# Substitutions in a minibinder against a GIY-YIG domain protein

A tyrosine on one of the target's strands is the landmark of this site, with a hydrophobic helix nearby and a long, arginine-rich N-terminal loop alongside. The target is a GIY-YIG domain-containing protein from Alphaproteobacteria, and the binder was a 76-residue minibinder. All structures and binding outcomes here are predictions from modeled interfaces, not measurements.

Target sequence: MLVFSRQPRGRNRSNLDLSQLQRRGQNFVYIIGSNDGGIWRSYVGWTIDLEARLDAHNTGKGAKSTRGRHWQLLYAEKHPTRGEAMSREWHLKRDRIFRKAVLPT

Starting binder: RLRVYEFEVTVEELEDGSVEIRPDVDADPDLPLNAFVRYESGGVVKVTMGPGAPVVLDPSKNDRPTEVFANQFVED

A model of the two together, with the target as the first chain:
């Protein structure tokens, strides 16, 4: 059986304190895309507030590299901790093949 | 308001070597159900599923699925 699914959950749930459980589902790793003249560009980031972060990118308040373009959400993952989200973001930024796969055709 | 819904899938290798991916929840039928399949070679393929409808991946002699990322998100 070939099974993998990206699910945000703690591996040691019996050892988690309640504050860690309250943070679950709020750490996002995302890919946004912008199409300008038929050419797609993508950006990978992480955030605790996906809506606010997307708005920031679209209003020039996100990142220097995203200014002056209109961005749409292409992909998102939830992670239970900030550390997991930041680690995944680091790898995803460098995953040329995955980033190409999420772009609209 | 953007929301991310992750759903689980059942992945099953059929007798002819093909791989079936089936969503195991009643995800929102009005939104695309996307899975991204990573292969042993490192390749990634986007698979769009209909509500309640499995997708069958063609077999590859030398390239086998190793991970499936299944996401759905909703804009408010």
């Amino acid at each position: 059986m070939l099974v993998f699914s990206r699910q945000p959950r703690g591996r040691n749930r019996s050892n988690l304190d309640l504050s860690q459980l309250q943070r679950r589902g709020q750490n996002f790793v995302y890919i946004i895309g912008s199409n300008d003249g038929g050419i797609w560009r993508s950006y990978v980031g992480w955030t605790i507030d996906l809506e606010a972060r997307l708005d920031a990118h679209n209003t020039g308040k996100g990142a220097k590299s995203t200014r002056g373009r209109h961005w749409q959400l292409l992909y998102a993952e939830k992670h239970p901790t900030r550390g997991e989200a930041m680690s995944r973001e680091w790898h995803l930024k460098r995953d040329r093949i995955f980033r190409k796969a999420v772009l609209p055709t | 308001r953007l929301r991310v819904y992750e759903f689980e899938v059942t992945v099953e290798e059929l007798e002819d070597g093909s791989v079936e991916i089936r969503p195991d929840v009643d995800a929102d039928p009005d939104l695309p159900l996307n899975a991204f399949v990573r292969y042993e070679s490192g390749g990634v393929v986007k698979v769009t599923m209909g509500p309640g409808a499995p997708v069958v991946l063609d077999p590859s002699k030398n390239d086998r699925p190793t991970e499936v990322f299944a996401n759905q998100f909703v804009e408010d």

In the starting model, binder F36 lay against that tyrosine, Y75, and target helix residues F98, A101 and V102. Binder V44 covered more of the helix, and binder R38 formed a salt bridge with target D95. Each mutant was made from the current lead, initially the starting binder, and compared with it. Substitutions always refer to the binder.

## V68A

The V68A mutant was predicted to underperform the current lead. Binder V68, on strand 7, had only grazed target F4, S5 and R6, and with alanine there was no reliable pose. Such light contacts hardly explain the loss. Valine favors strands much more than alanine does, so it may have been supporting the binder's own sheet.

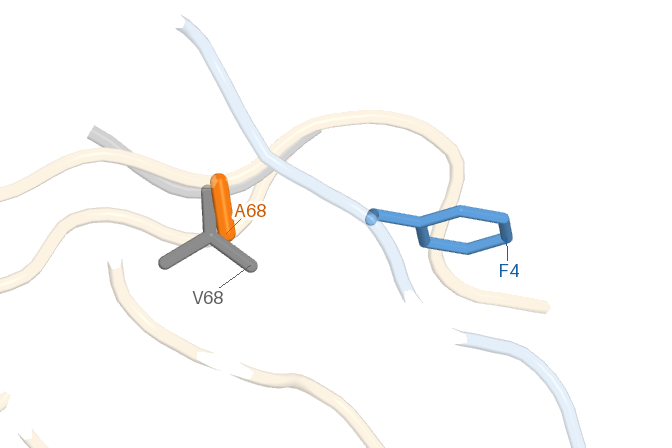
V68A near target F4, with the old side chain in gray, the new one in orange and target residues in blue. Throughout, dashed lines are the polar contacts of just the one model drawn; the description keeps to bonds found in a majority of the models.

## E8D

Against the target, the E8D mutant performed on par with the current lead in the model. Binder E8, in a loop, had brushed target Q7 and R9. The shorter aspartate lay against target R6 and formed a salt bridge with it, while binder F73 picked up target Y75. An acid suits this basic loop, but exposed salt bridges often gain little over contact with water, and the substitution was not kept.

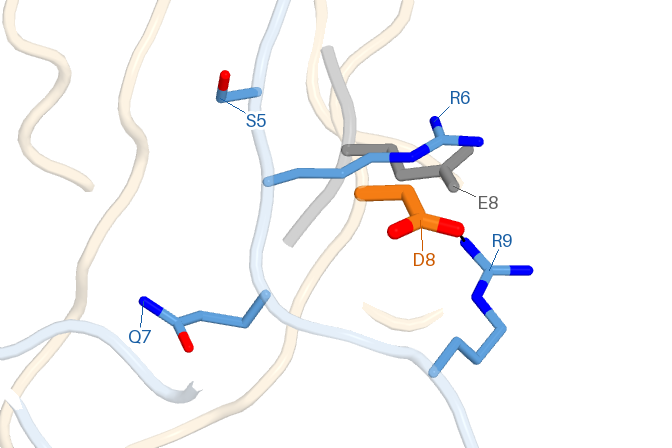
E8D with target S5, R6, Q7 and R9.

## E8V/F36Y/F69I

E8V/F36Y/F69I presumably left binding level with the current lead, although the pose shifted. Valine at binder position 8 was as peripheral as glutamate had been, skimming target S5 and Q7. On strand 4, tyrosine 36 kept phenylalanine's partners, target Y75, F98, A101 and V102, as might be expected of an almost identical ring. On strand 7, position 69 traded target F98 for Y75. The set was tolerated but not carried forward.

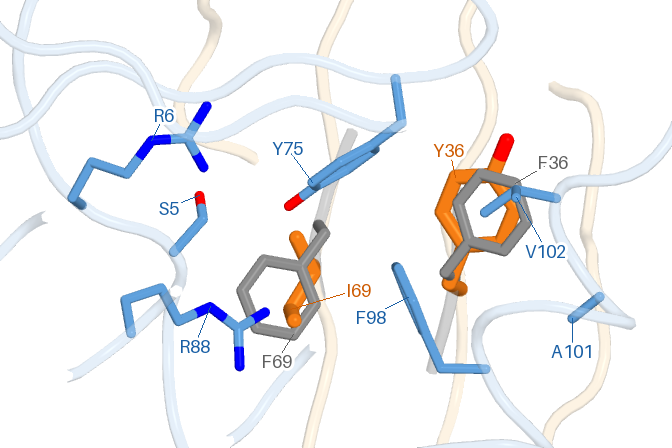
F36Y and F69I with target S5, R6, Y75, R88, F98, A101 and V102.

## K46Y

When K46Y was modeled, the complex was destabilized and no dependable pose emerged. Binder K46, on strand 5, had made only glancing contact with target A101. A flexible lysine can bend toward solvent at the rim of an interface, whereas a rigid ring may have had nowhere to sit.

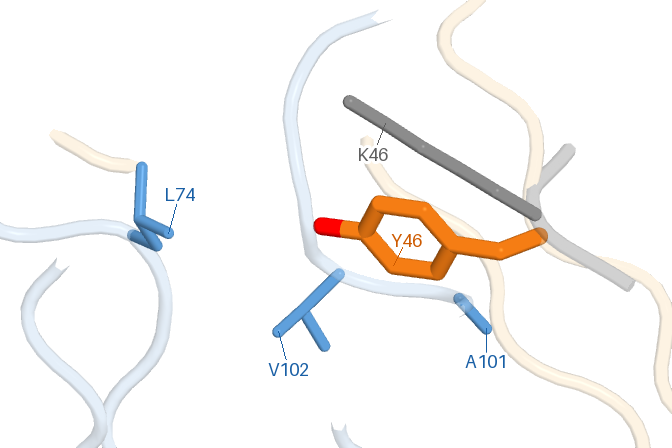
K46Y laid onto the earlier design's pose, with target L74, A101 and V102.

## F36I

The F36I mutant was expected to bind more weakly than the current lead, and it could not be placed with confidence. Binder F36 had spanned target Y75 on the strand and F98, A101 and V102 on the helix. Isoleucine is also hydrophobic, but it is shorter and branches near the backbone, so it probably could not cover that patch as a flat ring did.

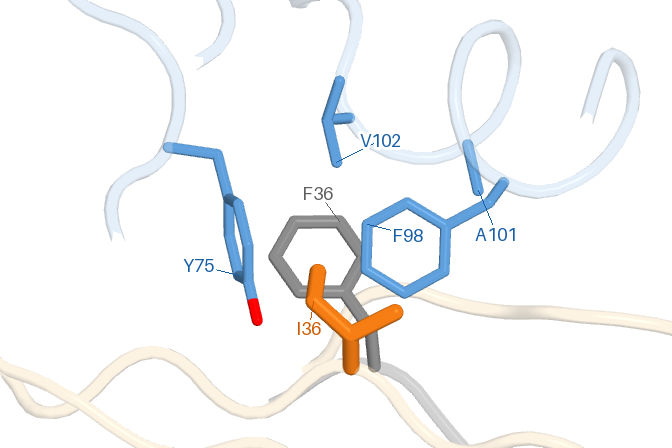
F36I with target Y75, F98, A101 and V102.

## F69Y/N71W

As for F69Y/N71W, the prediction was looser binding, with no settled pose. Binder F69 had rested on target F98, and N71, in the following loop, on target Y75. Both substitutions added bulk beside these aromatics. Crowding is plausible, particularly from tryptophan, but the two effects could not be separated.

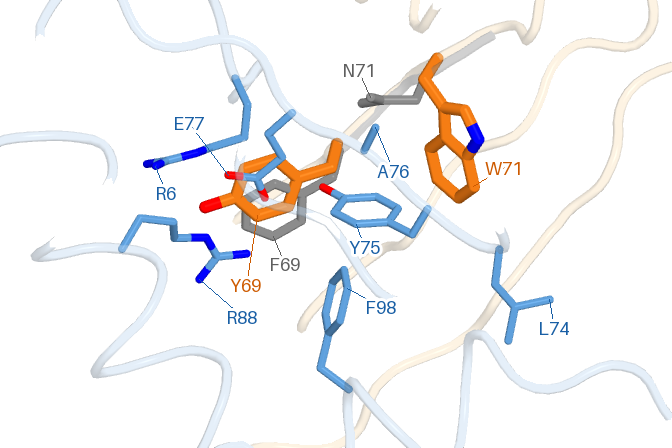
F69Y and N71W laid onto the earlier design's pose, with target R6, L74, Y75, A76, E77, R88 and F98.

## V4I/K46L/P65V

This binder, carrying V4I/K46L/P65V, fell short of the current lead in the prediction and lacked a trustworthy pose. Binder V4, on strand 1, had nestled against target F28 and L50, K46 had skirted target A101, and loop residue P65 had touched target L2. Isoleucine may have overfilled a snug spot, or losing proline may have loosened the loop. No single substitution could be blamed.

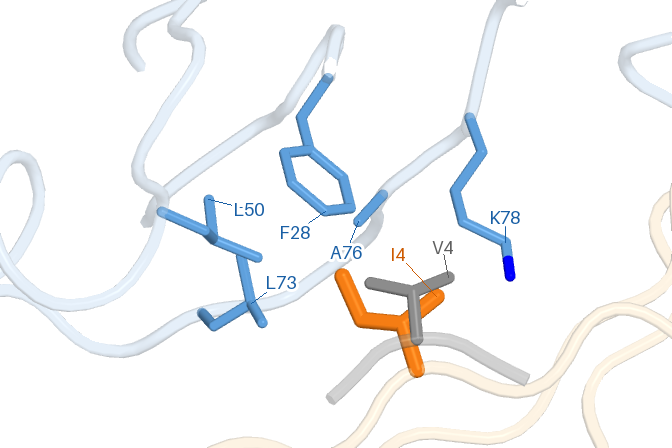
V4I laid onto the earlier design's pose, with target F28, L50, L73, A76 and K78.

## F36W/K46E/T66W

The F36W/K46E/T66W mutant fared worse than the current lead in the model, and its placement was uncertain. Tryptophan may have been too large for binder F36's place between target Y75 and the helix. However, the mutant also reversed the charge at position 46, near target A101, and put a large ring on strand 7, where T66 had just reached target F4. Any of these could have contributed.

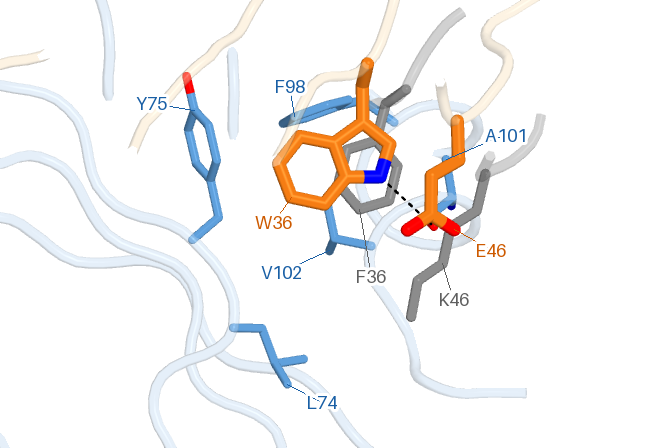
F36W and K46E with target L74, Y75, F98, A101 and V102.

## G42Y/E67L/F69L

G42Y/E67L/F69L presumably made the binder inferior to the current lead, and gave no credible pose. Binder G42 on strand 5 and E67 on strand 7 had lightly touched target I97 and F4 respectively, while F69 had leaned on target F98. Glycine can adopt backbone shapes that tyrosine cannot, and E67L removed an acid near a basic loop. Either might have outweighed the added hydrophobic surface.

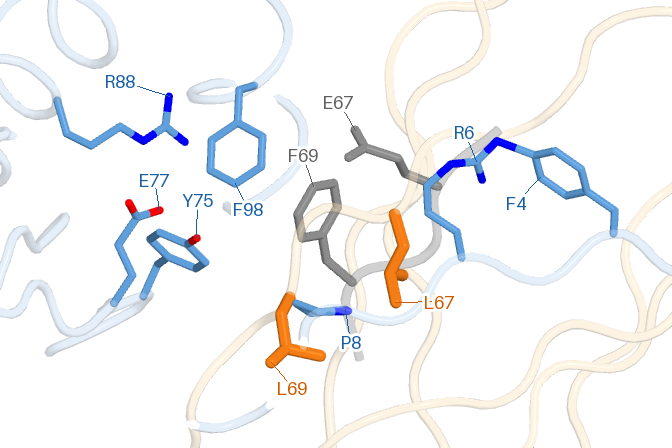
F69L and E67L with target F4, R6, P8, Y75, E77, R88 and F98.

## V44K/E67D

Modeling V44K/E67D gave a less stable complex without a well-defined pose. Binder V44, on strand 5, had sat against target I97, F98 and A101, a nonpolar surface poorly suited to a charged lysine. That seems the likelier cause, since E67 had scarcely met target F4 and aspartate kept its charge, but neither substitution was tested alone.

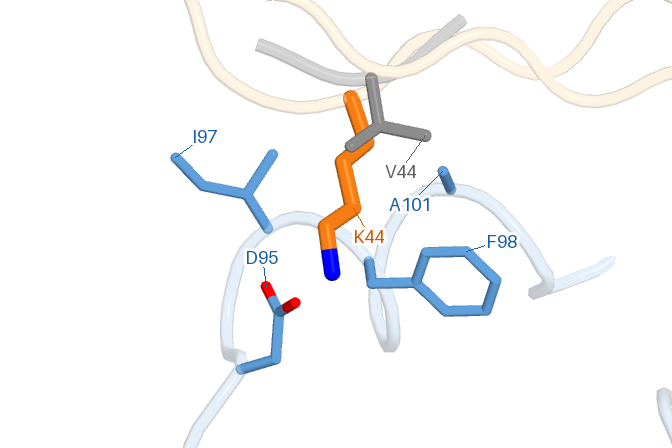
V44K laid onto the earlier design's pose, with target D95, I97, F98 and A101.

## F36E

The F36E mutant was predicted to bind far more weakly than the current lead, with no convincing pose. It replaced the ring covering target Y75, F98, A101 and V102 with a carboxylate, which is costly to bury without a partner. The drop was larger than with isoleucine, suggesting that this patch needed nonpolar character first and the right shape second.

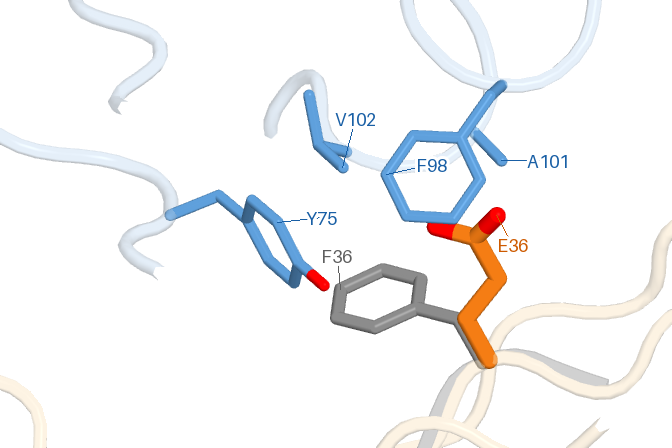
F36E laid onto the earlier design's pose, with target Y75, F98, A101 and V102.

## P65A/N71L

With P65A/N71L, the computed grip on the target was looser and the pose was unresolved. These binder loop residues had contacted target L2 and Y75 respectively. Alanine gave up proline's rigidity, and leucine gave up asparagine's hydrogen-bonding ability. Both mutants with a nonpolar residue at 71 did worse, though each carried another substitution.

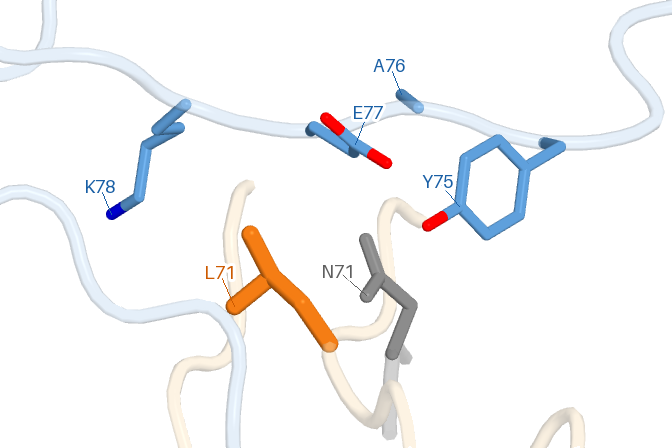
N71L laid onto the earlier design's pose, with target Y75, A76, E77 and K78.

## E6D

The E6D mutant was predicted to outperform the current lead. Binder E6, in the loop after strand 1, had lain against target K78 and hydrogen-bonded to its backbone. Aspartate kept the packing but lost the hydrogen bond, so the contacts do not explain the gain. A shorter acid may have held the loop more steadily. This mutant became the current lead.

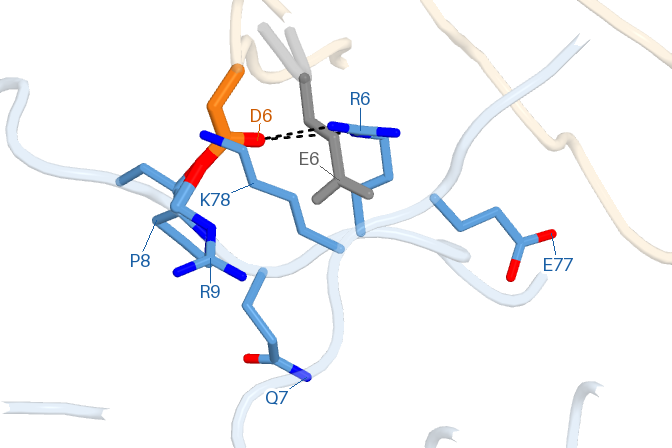
E6D with target R6, Q7, P8, R9, E77 and K78.

## F7Y/L14Q

Against the target, the F7Y/L14Q mutant performed far better than the current lead in the model. Neither binder position, 7 in a loop or 14 on strand 2, had a persistent target contact before or after. Instead the pose shifted. Binder N71 gained a hydrogen bond to the backbone of target A76, and binder Q72 made a backbone-to-backbone bond with the same residue. Meanwhile binder L2, D6 and F73 lost packing against target L50, K78 and L74 respectively.

The two more polar side chains presumably acted indirectly, favoring a pose that engaged the target strand's backbone. Neither could be credited alone, and both joined E6D in the current lead.

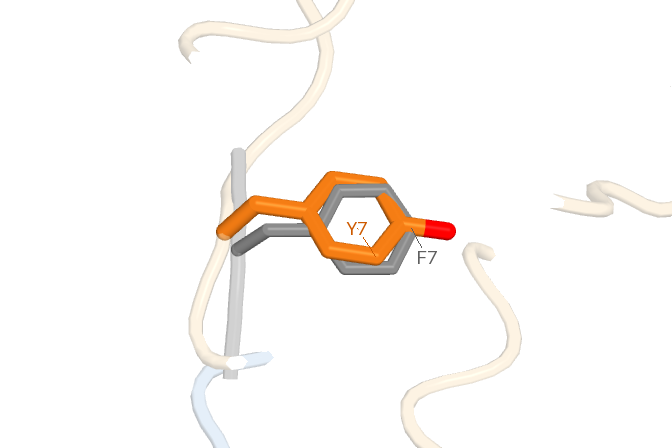
F7Y, with no target residue close enough to be drawn.

## P23V/G43K

P23V/G43K presumably left the binder weaker than the current lead. Position 23, on strand 3, had no lasting target contact either way, and position 43, on strand 5, only grazed target I97 as either glycine or lysine. The pose moved and binder F73 gained target A76, none of which accounts for the decline. Replacing a proline and a glycine may have disturbed the binder's backbone.

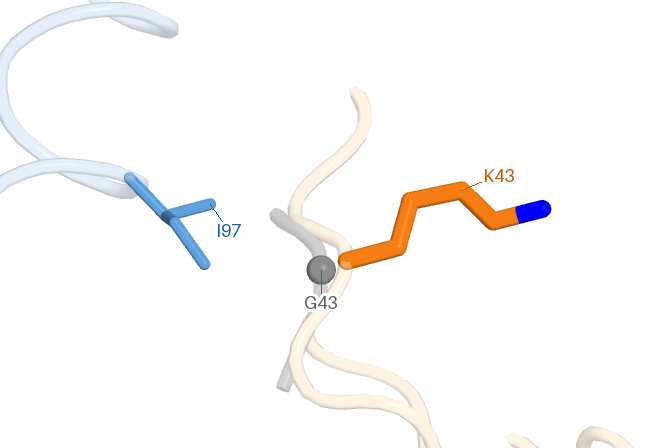
G43K with target I97, the old binder laid onto the new pose.

## V11A

When V11A was modeled, the complex was greatly destabilized. Binder V11, on strand 2, had touched target L2 and V3 in the starting design, but had no steady contact in the current lead, and neither did alanine. The pose shifted, breaking the binder D6 salt bridge to target K78 and the binder Q72 backbone bond to target A76, although binder F69 gained target Y75. Valine probably supported the structure that positioned those polar contacts.

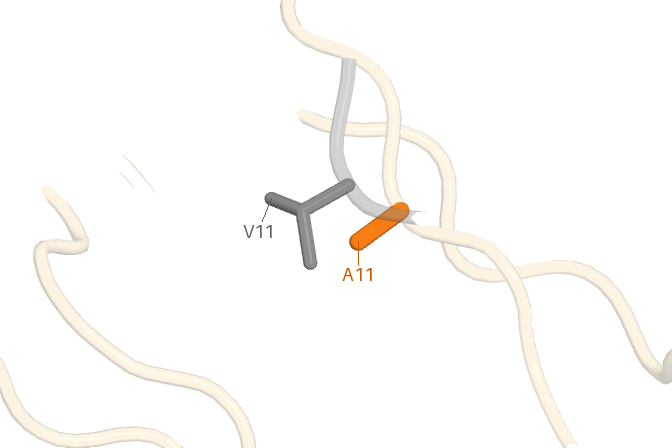
V11A, the old binder laid onto the new pose, with no target residue close enough to be drawn.

## V9I/E12T/F69N

The V9I/E12T/F69N mutant was expected to bind more strongly than the current lead. On strand 2, isoleucine 9 reached target S5, where valine had made no regular contact, while position 12 stayed clear of the target. Binder F69 had been resting on target R88 and F98, and asparagine kept F98 while exchanging R88 for R6. Binder L2 and F73 also recovered target L50 and L74.

The longer isoleucine and the smaller, polar asparagine may have fitted the target's N-terminal loop better, though their shares were unknown. All three substitutions were carried forward.

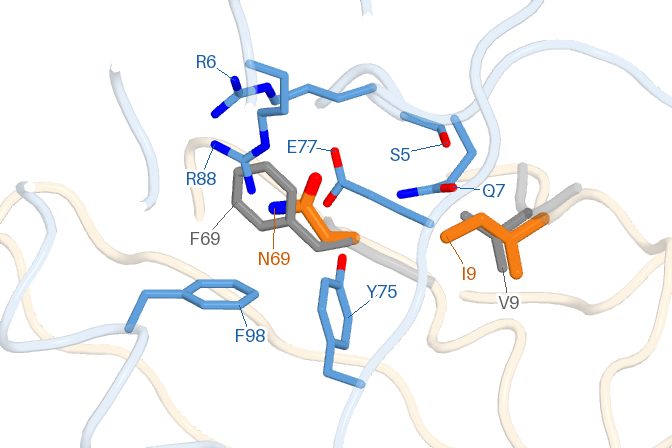
F69N and V9I with target S5, R6, Q7, Y75, E77, R88 and F98, the old binder laid onto the new pose.

## E8L

For E8L, the prediction was much looser binding than the current lead. By now binder E8 lay along target P8, R9 and G10, hydrogen-bonded to the backbone of R9 and G10, and formed a salt bridge with target K78. Leucine could make none of those polar bonds and held no stable contact. The pose shifted, and binder L2, N69 and Q72 lost their contacts with target L54, F98 and A76 respectively, while binder V4 gained target K78.

Aspartate and valine had been tolerated here when E8 was peripheral. The position had apparently become an anchor as the pose changed.

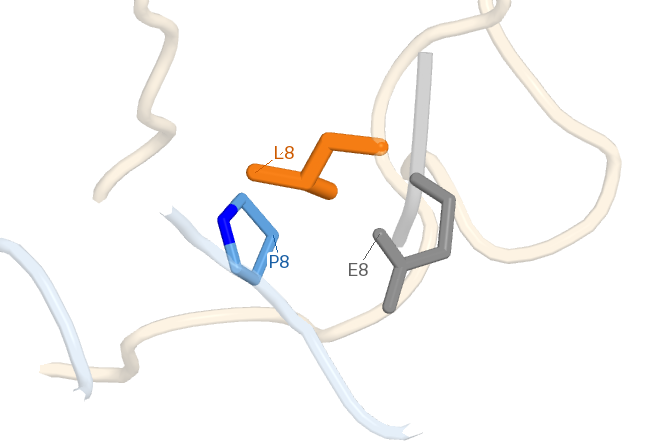
E8L with target P8, the old binder laid onto the new pose.

## V25A

The V25A mutant was predicted to fall far behind the current lead. Binder V25, in a loop, had only brushed target N12, and alanine lost even that. Elsewhere, the binder E8 salt bridge to target K78 and binder L2 packing on target L54 disappeared, while binder D6 and F73 gained packing on target K78 and Y75. The loss seems too large for the local contact, so valine may have been bracing the binder internally.

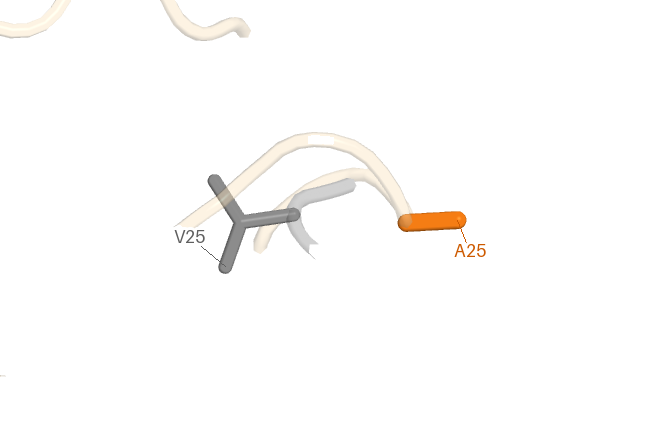
V25A, the old binder laid onto the new pose, with no target residue close enough to be drawn.

## The resulting design

The best design overall carried E6D/F7Y/V9I/E12T/L14Q/F69N. It was predicted to bind far better than the starting binder, with a confidently modeled interface.

Final binder: RLRVYDYEITVTEQEDGSVEIRPDVDADPDLPLNAFVRYESGGVVKVTMGPGAPVVLDPSKNDRPTEVNANQFVED

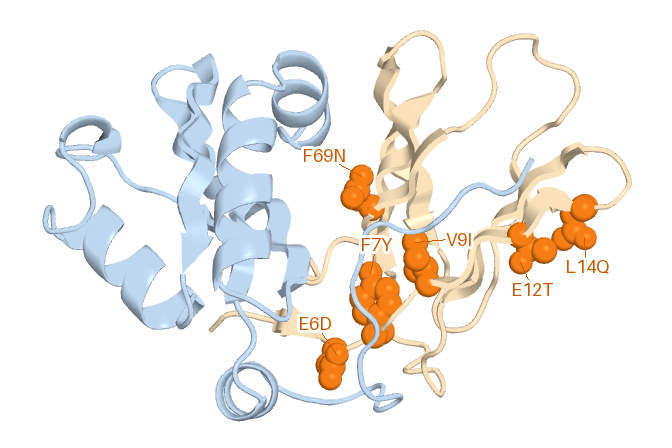
The whole final complex, with the target in pale blue, the binder in pale orange and side chains that differ from the start as orange spheres.

## What this target wants

The predictions favored nonpolar cover on two patches. Target Y75, F98, A101 and V102 suited a phenylalanine-sized ring at binder position 36, with V44 covering target I97, F98 and A101, and R38 pairing with target D95 at the edge. Aliphatic binder L2 and V4 together covered target L18, F28, L50, L54 and L73.

The rest of the site favored polar partners. Acidic binder D6 and E8 paired with target K78, E8 also bonded to the N-terminal loop's backbone, and binder E67 paired with target R6. Binder N71 and Q72 hydrogen-bonded to the target strand's backbone at L74 and A76, with F73 resting on target L73 and L74. Position 69 did not require a ring.

The models argued against a charged or branched residue at binder position 36, a ring at 46, and leucine at 8 once that acid was engaged. Less certainly, they disfavored lysine at 44 and nonpolar bulk at 71. They also favored keeping binder V11, V25 and V68, where alanine was costly even though the valines had little direct contact with the target.